# Mutating a nanobody against a Frankiaceae NUDIX hydrolase

The target is a NUDIX hydrolase from Frankiaceae: MAVTNNAVIGVALGYIEANPDETDLLRSLIVLALHGPPVVTRSTTPAHVTCSAVLVSPDWRVLQTRRRPARNWRLPGGHIDPEDQSLLGAALRHLATEADIEANGLIPASVLPVDVTAHPIDAVPALSEPEHVHYEATFLLHVDDRTLPEPSGRGISRRWVNLADVRGKLGDKLRLASNRAEV

The starting nanobody, numbered sequentially along its chain: QVQLQESGGGSVQPGGSLTLSCAASGYTDIIDDNGWFRQAPGKENEGVAAIYREGGRTTYADSVKGRFTISRDNAKDTVYLRMNSLKPEDTAIYYCASVYYEDRYSRYIEYWGQGTQVTVSS

Predicted starting complex, target first:
């Protein structure tokens, strides 16, 4: 059962309720989902939805991955597949496939994303892909230190970074989440 | 680091079929997505089909939808374009391409083959 436009609207409305200052960002996505083709389909223009997973250890280190020869570290994530049952489920699938971390033993902080961002994407002439925008929904997941990830497959490196080094809106969201979790 | 070699081109009559192959060599583990392009004499380049590593999804130009099929054999590092119901308008040099994303979808490197000629004439 694919993720429907109605499911995306539901996630967007839930995110707005928790993040009312971002209503304008999510309004554009909601309008697209009401009038356009499936917003989780990669070929949908002018925008479509992607997901990512931010996995945190109990001491709030953040997992990043890098595939050689790329120089930049990133969160696991990507497009939504037709077999995905939810945006959170898609994020868990990418964590499994890109970081070799099974969903067992992971605890989602919420069924709603911790952060949503819009990323402009350049055209890719080799694929006949026009310019478009990714609305990336980022989901926060917790792991028990006793089950630290094993090294992943070929060409993929993993690292844990300090929460203080995570920049931008996501970093701010994570720091707020870490403060609420501390006793 | 990635080399692409097309094969399978040739001459056919209208209504005929051909299958193009695009064999990848080198450091092929980095290839994310694949595409086929064509260029007819005196015309601009036209994207024909694409196949994505994620989900195995495919896209097609309207001019070939229902007639062409792109597929990928990851064990052989080879991408195929099955072309059925060929028309004179399909006459072109066909190029395969591969895309590697250095930064998930925000920066990429393209690899292109040398091309293979397809001619459809009565």
């Amino acid at each position: 059962m694919a993720v429907t436009n109605n499911a995306v609207i539901g996630v967007a409305l839930g995110y707005i309720e928790a993040n009312p200052d971002e209503t304008d960002l999510l309004r554009s996505l909601i309008v697209l989902a009401l009038h356009g083709p499936p917003v989780v389909t990669r070929s949908t223009t002018p925008a479509h939805v992607t997901c990512s997973a931010v996995l945190v250890s109990p001491d709030w280190r953040v997992l990043q991955t890098r595939r050689r020869p790329a120089r930049n570290w990133r969160l696991p994530g990507g497009h939504i597949d037709p077999e995905d049952q939810s945006l959170l489920g898609a994020a868990l699938r990418h964590l499994a496939t890109e970081a070799d971390i099974e969903a067992n033993g992971l605890i989602p902080a919420s069924v709603l994303p911790v952060d949503v961002t819009a990323h402009p994407i350049d055209a890719v002439p080799a694929l006949s892909e026009p310019e478009h925008v990714h609305y990336e929904a980022t989901f926060l997941l917790h792991v028990d230190d006793r089950t630290l990830p094993e090294p992943s497959g070929r060409g993929i490196s993993r690292r844990w970074v300090n929460l203080a080094d995570v920049r931008g809106k996501l970093g701010d969201k994570l720091r707020l989440a870490s403060n609420r979790a501390e006793v | 680091q990635v080399q692409l070699q097309e094969s399978g081109g040739g001459s056919v009559q209208p209504g005929g079929s051909l299958t193009l192959s695009c064999a990848a060599s080198g450091y092929t583990d980095i290839i994310d997505d694949n595409g086929w392009f064509r260029q007819a004499p005196g015309k601009e380049n036209e994207g024909v089909a694409a196949i994505y590593r994620e989900g195995g999804r495919t896209t097609y130009a309207d001019s070939v939808k229902g007639r062409f099929t792109i597929s990928r054999d990851n064990a052989k590092d080879t991408v195929y374009l099955r072309m059925n119901s060929l028309k004179p308008e399909d006459t072109a040099i066909y190029y395969c391409a591969s895309v590697y994303y250095e930064d998930r979808y925000s920066r990429y490197i393209e690899y292109w083959g040398q091309g293979t000629q397809v001619t459809v004439s009565s």

All structures and outcomes here are computed, not measured, with each effect judged by comparing predicted interfaces.

## The loops around target Arg42 and His79

Upon Tyr101Asn, the complex is predicted to form far less readily than with the starting design, our first template. Tyr101 in CDR3 hydrogen-bonds to target Arg42, and the much shorter asparagine probably cannot reach as far. The variant has no reliable pose in which to check that, and the tyrosine stays.

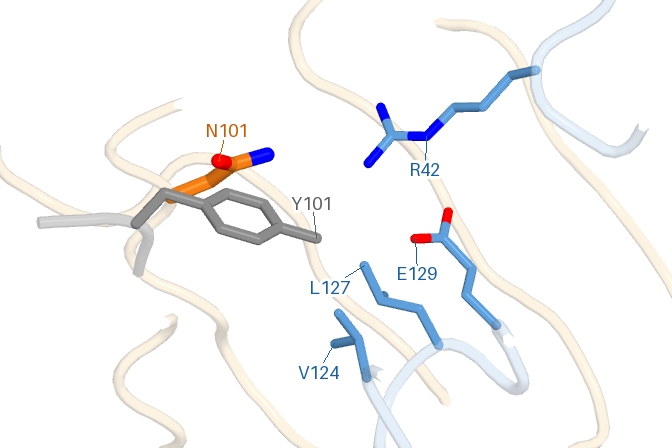
Tyr101Asn beside target Arg42, Val124, Leu127 and Glu129, with the old side chain gray, the new one orange and target residues blue. Throughout, dashed lines are the polar contacts of just the one model drawn; the description keeps to bonds found in a majority of the models.

The Asp33Trp/Gly35Tyr/Glu54Tyr/Arg57Val variant's predicted engagement fades sharply, leaving its placement uncertain. In the template, CDR1 Asp33 forms a salt bridge with target Arg42 and rests against Leu127, while CDR2 Glu54 hydrogen-bonds to target His79. Binder Gly35 grazes the target, and Arg57 has no consistent partner. Losing two acids and adding three large rings could spoil both pairing and fit, but no single mutation can be blamed.

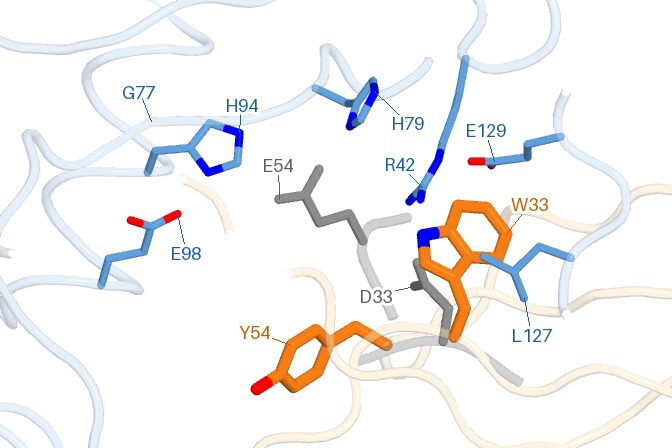
Glu54Tyr and Asp33Trp overlaid on the template's pose, near target Arg42, His79, His94 and Leu127.

## Facing target Ala70 and Ala126

Introduce Asn34Thr/Glu102Asp and what you get is a steep decline in predicted binding. Asn34 in CDR1 only brushes target Leu127, as Glu102 in CDR3 does target Ala70. These slight contacts don't explain why two conservative swaps leave no dependable pose.

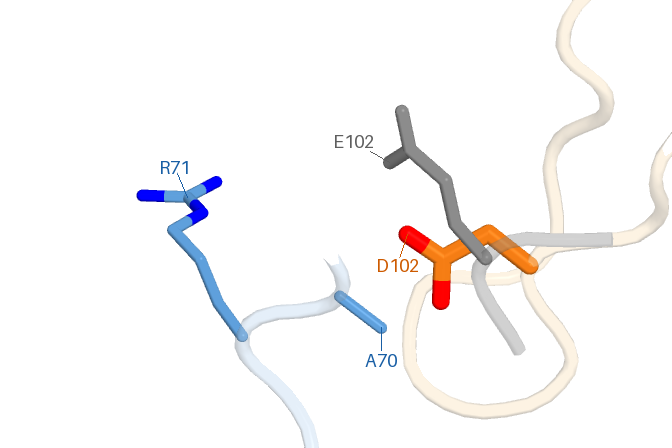
Glu102Asp overlaid on the template's pose, beside target Ala70 and Arg71.

With Ala97Met/Glu110Arg, the modelled complex forms much less readily and has no trustworthy arrangement. Both original CDR3 residues sit against target Ala126, and Glu110 also hydrogen-bonds to its backbone. Methionine may crowd this spot, or the charge reversal may upset it. The round cannot separate the two.

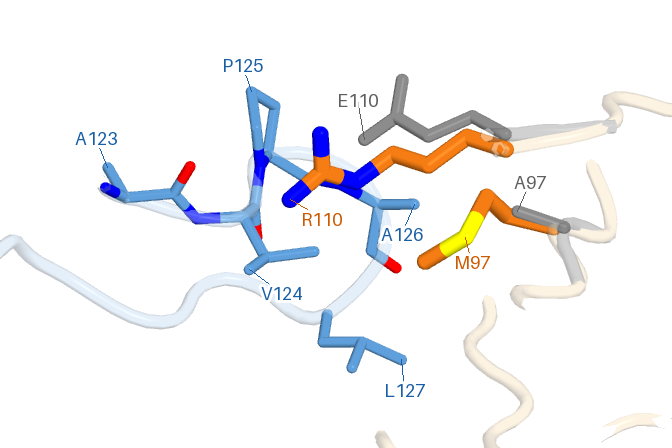
Glu110Arg and Ala97Met overlaid on the template's pose, along target Ala123 to Leu127.

The Glu102Phe variant's engagement is expected to fade. Glutamate makes only glancing contact with target Ala70, and the variant cannot be placed with confidence. A mostly exposed position may offer a phenyl ring little to bury against, though that is a guess. The starting design remains the template.

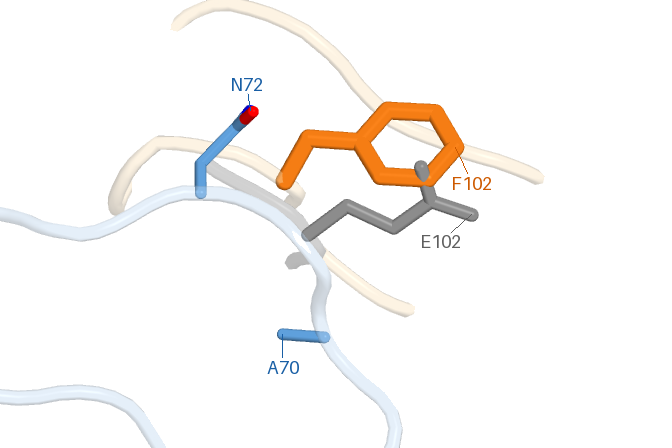
Glu102Phe with target Ala70 and Asn72.

## CDR3 against target Arg74 and Pro69

Introduce Arg104Gly and you get an improvement in predicted binding, making this the new template. Binder Arg104 looks useful: it forms a salt bridge with target Glu136, hydrogen-bonds to the Leu75 backbone and lies against Gly77. However, it also presses its positive charge against target Arg74. Glycine keeps just a faint touch on Arg74, and binder Asp103 loses its hydrogen bond to target Asn72. Relief from repulsion, or extra backbone freedom, seems to outweigh those losses.

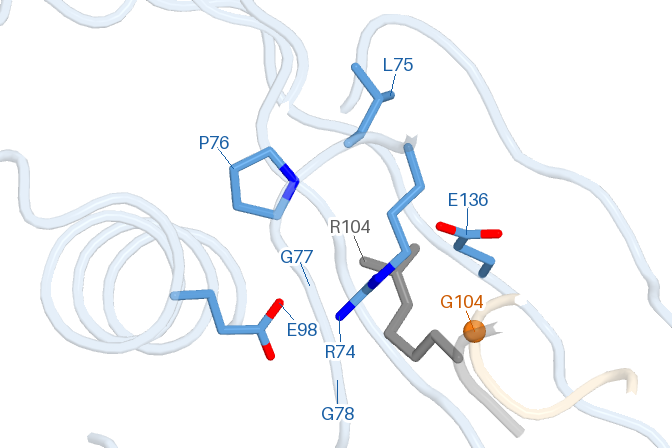
Arg104Gly among target Arg74, Leu75, Gly77 and Glu136.

Upon Tyr27Glu/Tyr100Phe, the complex is predicted to form about as readily, so the template stands. Position 27 in CDR1 gives up a marginal contact with target Arg68. In CDR3, Phe100 lacks the tyrosine's hydrogen bond to the target Ala70 backbone, but it keeps Pro69 and also leans on Arg67. That suggests the ring matters more than the hydroxyl.

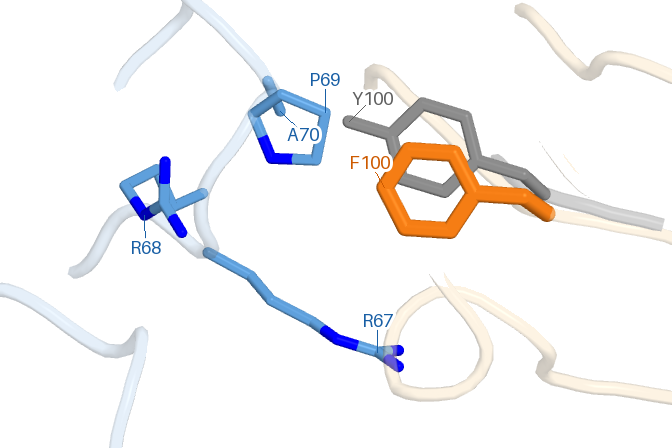
Tyr100Phe beside target Arg67, Arg68, Pro69 and Ala70.

## CDR2 and the far side of CDR3

The Tyr52Trp/Tyr108His variant's predicted engagement intensifies, and both mutations join the template. In CDR2, Trp52 does what the tyrosine does, lying against target Arg42 and hydrogen-bonding to Glu129. In CDR3, His108 retains target Val124 but drops the packing and backbone hydrogen bond at Ala123. The broader indole ring may suit the arginine's flat, charged end better, although neither mutation is tested alone.

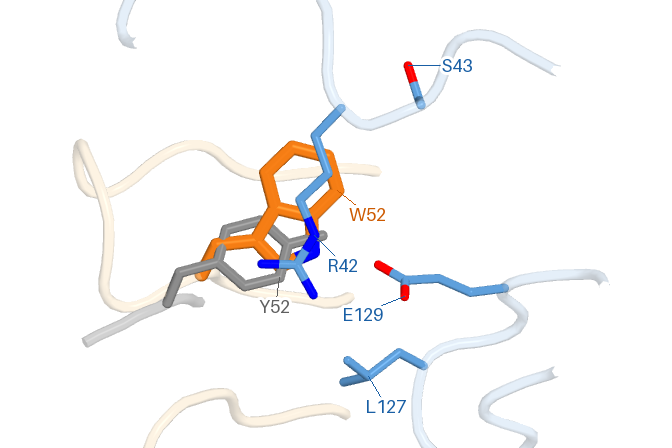
Tyr52Trp with target Arg42, Ser43, Leu127 and Glu129.

Make Arg57Lys/Tyr105Arg and the result is a decline in computed binding. Either side chain at CDR2 position 57 rests on target Pro82. Tyr105 in CDR3 hydrogen-bonds to target His79 and nestles against it and His134, whereas arginine keeps only the His79 packing and brings a positive charge near target Arg42.

Elsewhere, binder Trp52 and Glu54 lose their hydrogen bonds to target Glu129 and the His79 backbone. A new salt bridge from binder Asp29 to target Arg154 does not compensate. Tyr105Arg is the likelier cause, but it is not isolated.

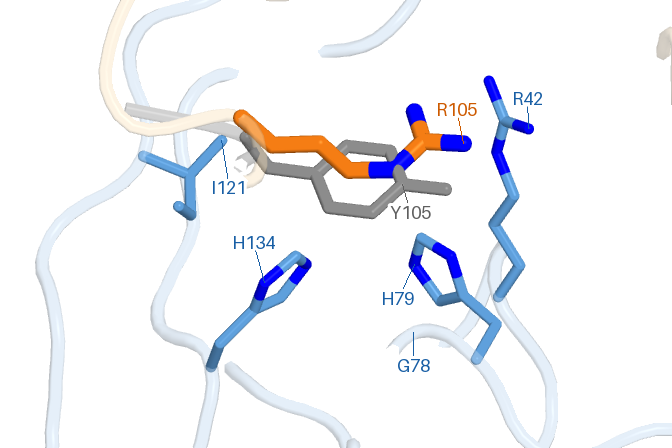
Tyr105Arg near target Arg42, His79 and His134.

After Tyr100Phe/Arg107Ile, the complex is expected to form far less readily, and no convincing pose emerges. Binder Tyr100 contacts target Arg67, Pro69 and the Ala70 backbone, while Arg107 has no lasting target contact. Since Phe100 is tolerated in an earlier pairing, suspicion falls on Arg107Ile, though the contacts give no reason for it.

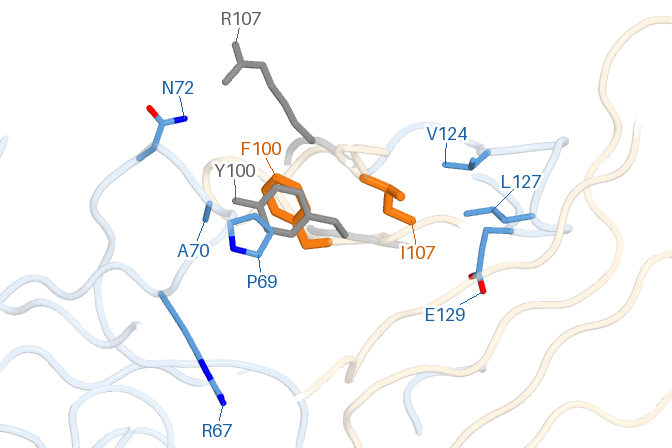
Tyr100Phe and Arg107Ile with target residues including Arg67, Pro69, Ala70 and Val124.

The Ser106Thr/Arg107Ile variant's modelled engagement fades drastically, again without a settled pose. Neither original CDR3 residue touches the target consistently. With Arg107Ile shared by two large drops, one possibility is that this position helps set the loop's shape and a branched, hydrophobic residue disturbs it.

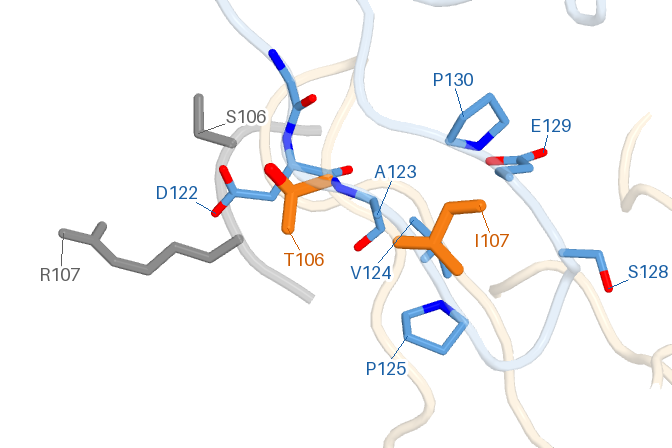
Arg107Ile and Ser106Thr overlaid on the template's pose, near target Ile121 to Pro125 and Ser128 to Pro130.

Introduce Trp52Asp/Glu54Gln and predicted binding declines. Asp52 gives up the contacts with target Arg42 and Glu129 and sits near the like-charged Asp81. Glu54 lies against target Gly78, His79 and His94 and bonds to the His79 backbone, while Gln54 merely skims Thr97. The glutamine does remove a charge from near target Asp81 and Glu98, and binder Arg57 gains contact with Asp81, but apparently neither repays what CDR2 loses.

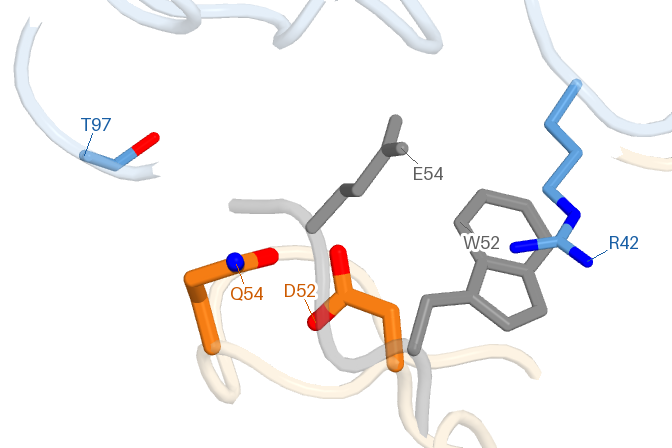
Glu54Gln and Trp52Asp with target Arg42 and Thr97, the template overlaid on the new pose.

Upon Ser106Thr alone, the complex is predicted to form about as readily, and the template is unchanged. Serine has no regular partner, and threonine only brushes target His119, Pro120 and Ile121. This neutral result points to Arg107Ile as the damaging half of the earlier pair.

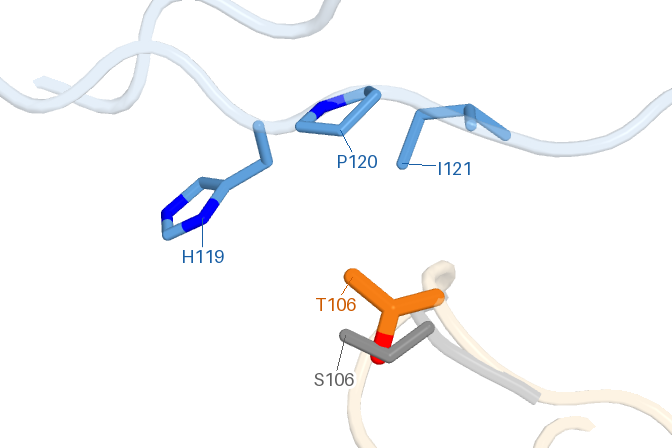
Ser106Thr beside target His119, Pro120 and Ile121.

## Around target Arg67 and Leu127

The Arg53Lys/Tyr100Phe/Ser106Thr/Ile109Thr variant's engagement is predicted to intensify, and all four mutations enter the template. Lys53 in CDR2 still holds a positive charge near target Arg67. Phe100 keeps target Arg67 and Pro69 without the Ala70 hydrogen bond, Thr106 grazes target Pro120 and Ile121, and CDR3 position 109 has no steady partner either way.

Other contacts shift too: binder Glu54 trades its bond to the target His79 backbone for a salt bridge with Arg93, and binder Glu102 settles against target Ala70. A small repositioning of the loops may explain the gain, which belongs to the set as a whole.

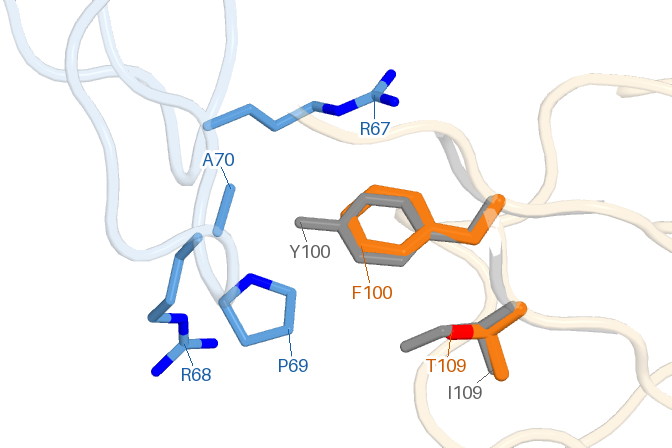
Tyr100Phe and Ile109Thr with target Arg67, Arg68, Pro69 and Ala70.

Add Ala50Ile/Ala97Asp and what you get is a large decline in expected binding, with no credible pose. Ala50 in CDR2 fits against target Leu127, and Ala97 in CDR3 against target Ala126. Isoleucine may be too bulky, and aspartate would put a charge against a nonpolar surface. Both rounds that enlarge Ala97 fare badly, consistent with a tight fit, but each carries a second mutation.

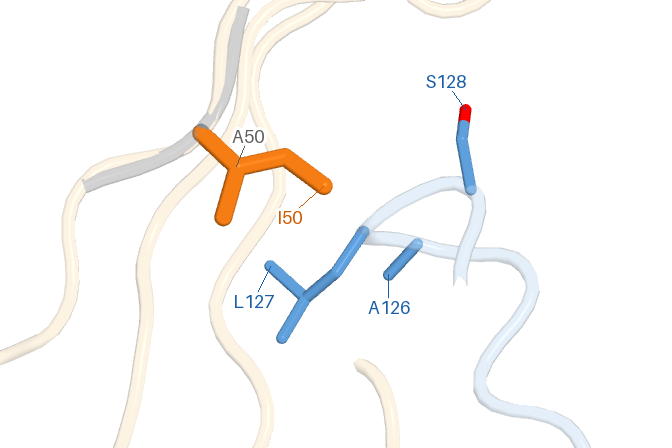
Ala50Ile overlaid on the template's pose, beside target Ala126, Leu127 and Ser128.

## The whole interface

The best design carries Tyr52Trp/Arg53Lys/Tyr100Phe/Arg104Gly/Ser106Thr/Tyr108His/Ile109Thr. It is predicted to bind far better than the start, with a confidently modelled interface.

Its sequence is: QVQLQESGGGSVQPGGSLTLSCAASGYTDIIDDNGWFRQAPGKENEGVAAIWKEGGRTTYADSVKGRFTISRDNAKDTVYLRMNSLKPEDTAIYYCASVFYEDGYTRHTEYWGQGTQVTVSS

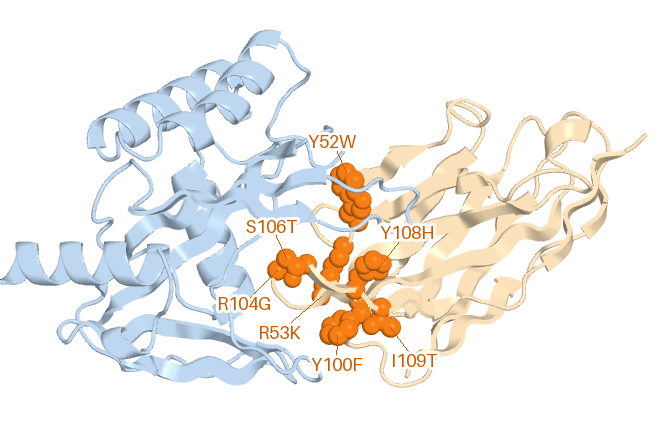
The final complex, with the target pale blue, the binder pale orange and side chains that differ from the start as orange spheres.

The predictions favor a binder that meets this target's arginines with acids and aromatic rings. Target Arg42 takes a salt bridge from Asp33, a hydrogen bond from Tyr101 and packing from Trp52, which also bonds to target Glu129. Binder Asp32 and Glu54 pair with target Arg67 and Arg93, respectively. A ring at binder position 100 covers target Arg67 and Pro69, and tyrosine at 105 suits target His79 and His134.

Against the target's nonpolar stretch from Val124 to Leu127, the favored binder keeps small alanines at 50 and 97, surrounded by Phe37, Val99, His108 and Trp112, with Glu110 bonding to the target backbone.

The predictions prefer glycine to arginine at binder position 104, near target Arg74. They argue against shortening Tyr101 or putting phenylalanine at 102 and, from combined mutations only, against arginine at 105 and bulk or charge at the two alanines. They also favor leaving binder Arg107 alone, even though it shows no steady contact with the target.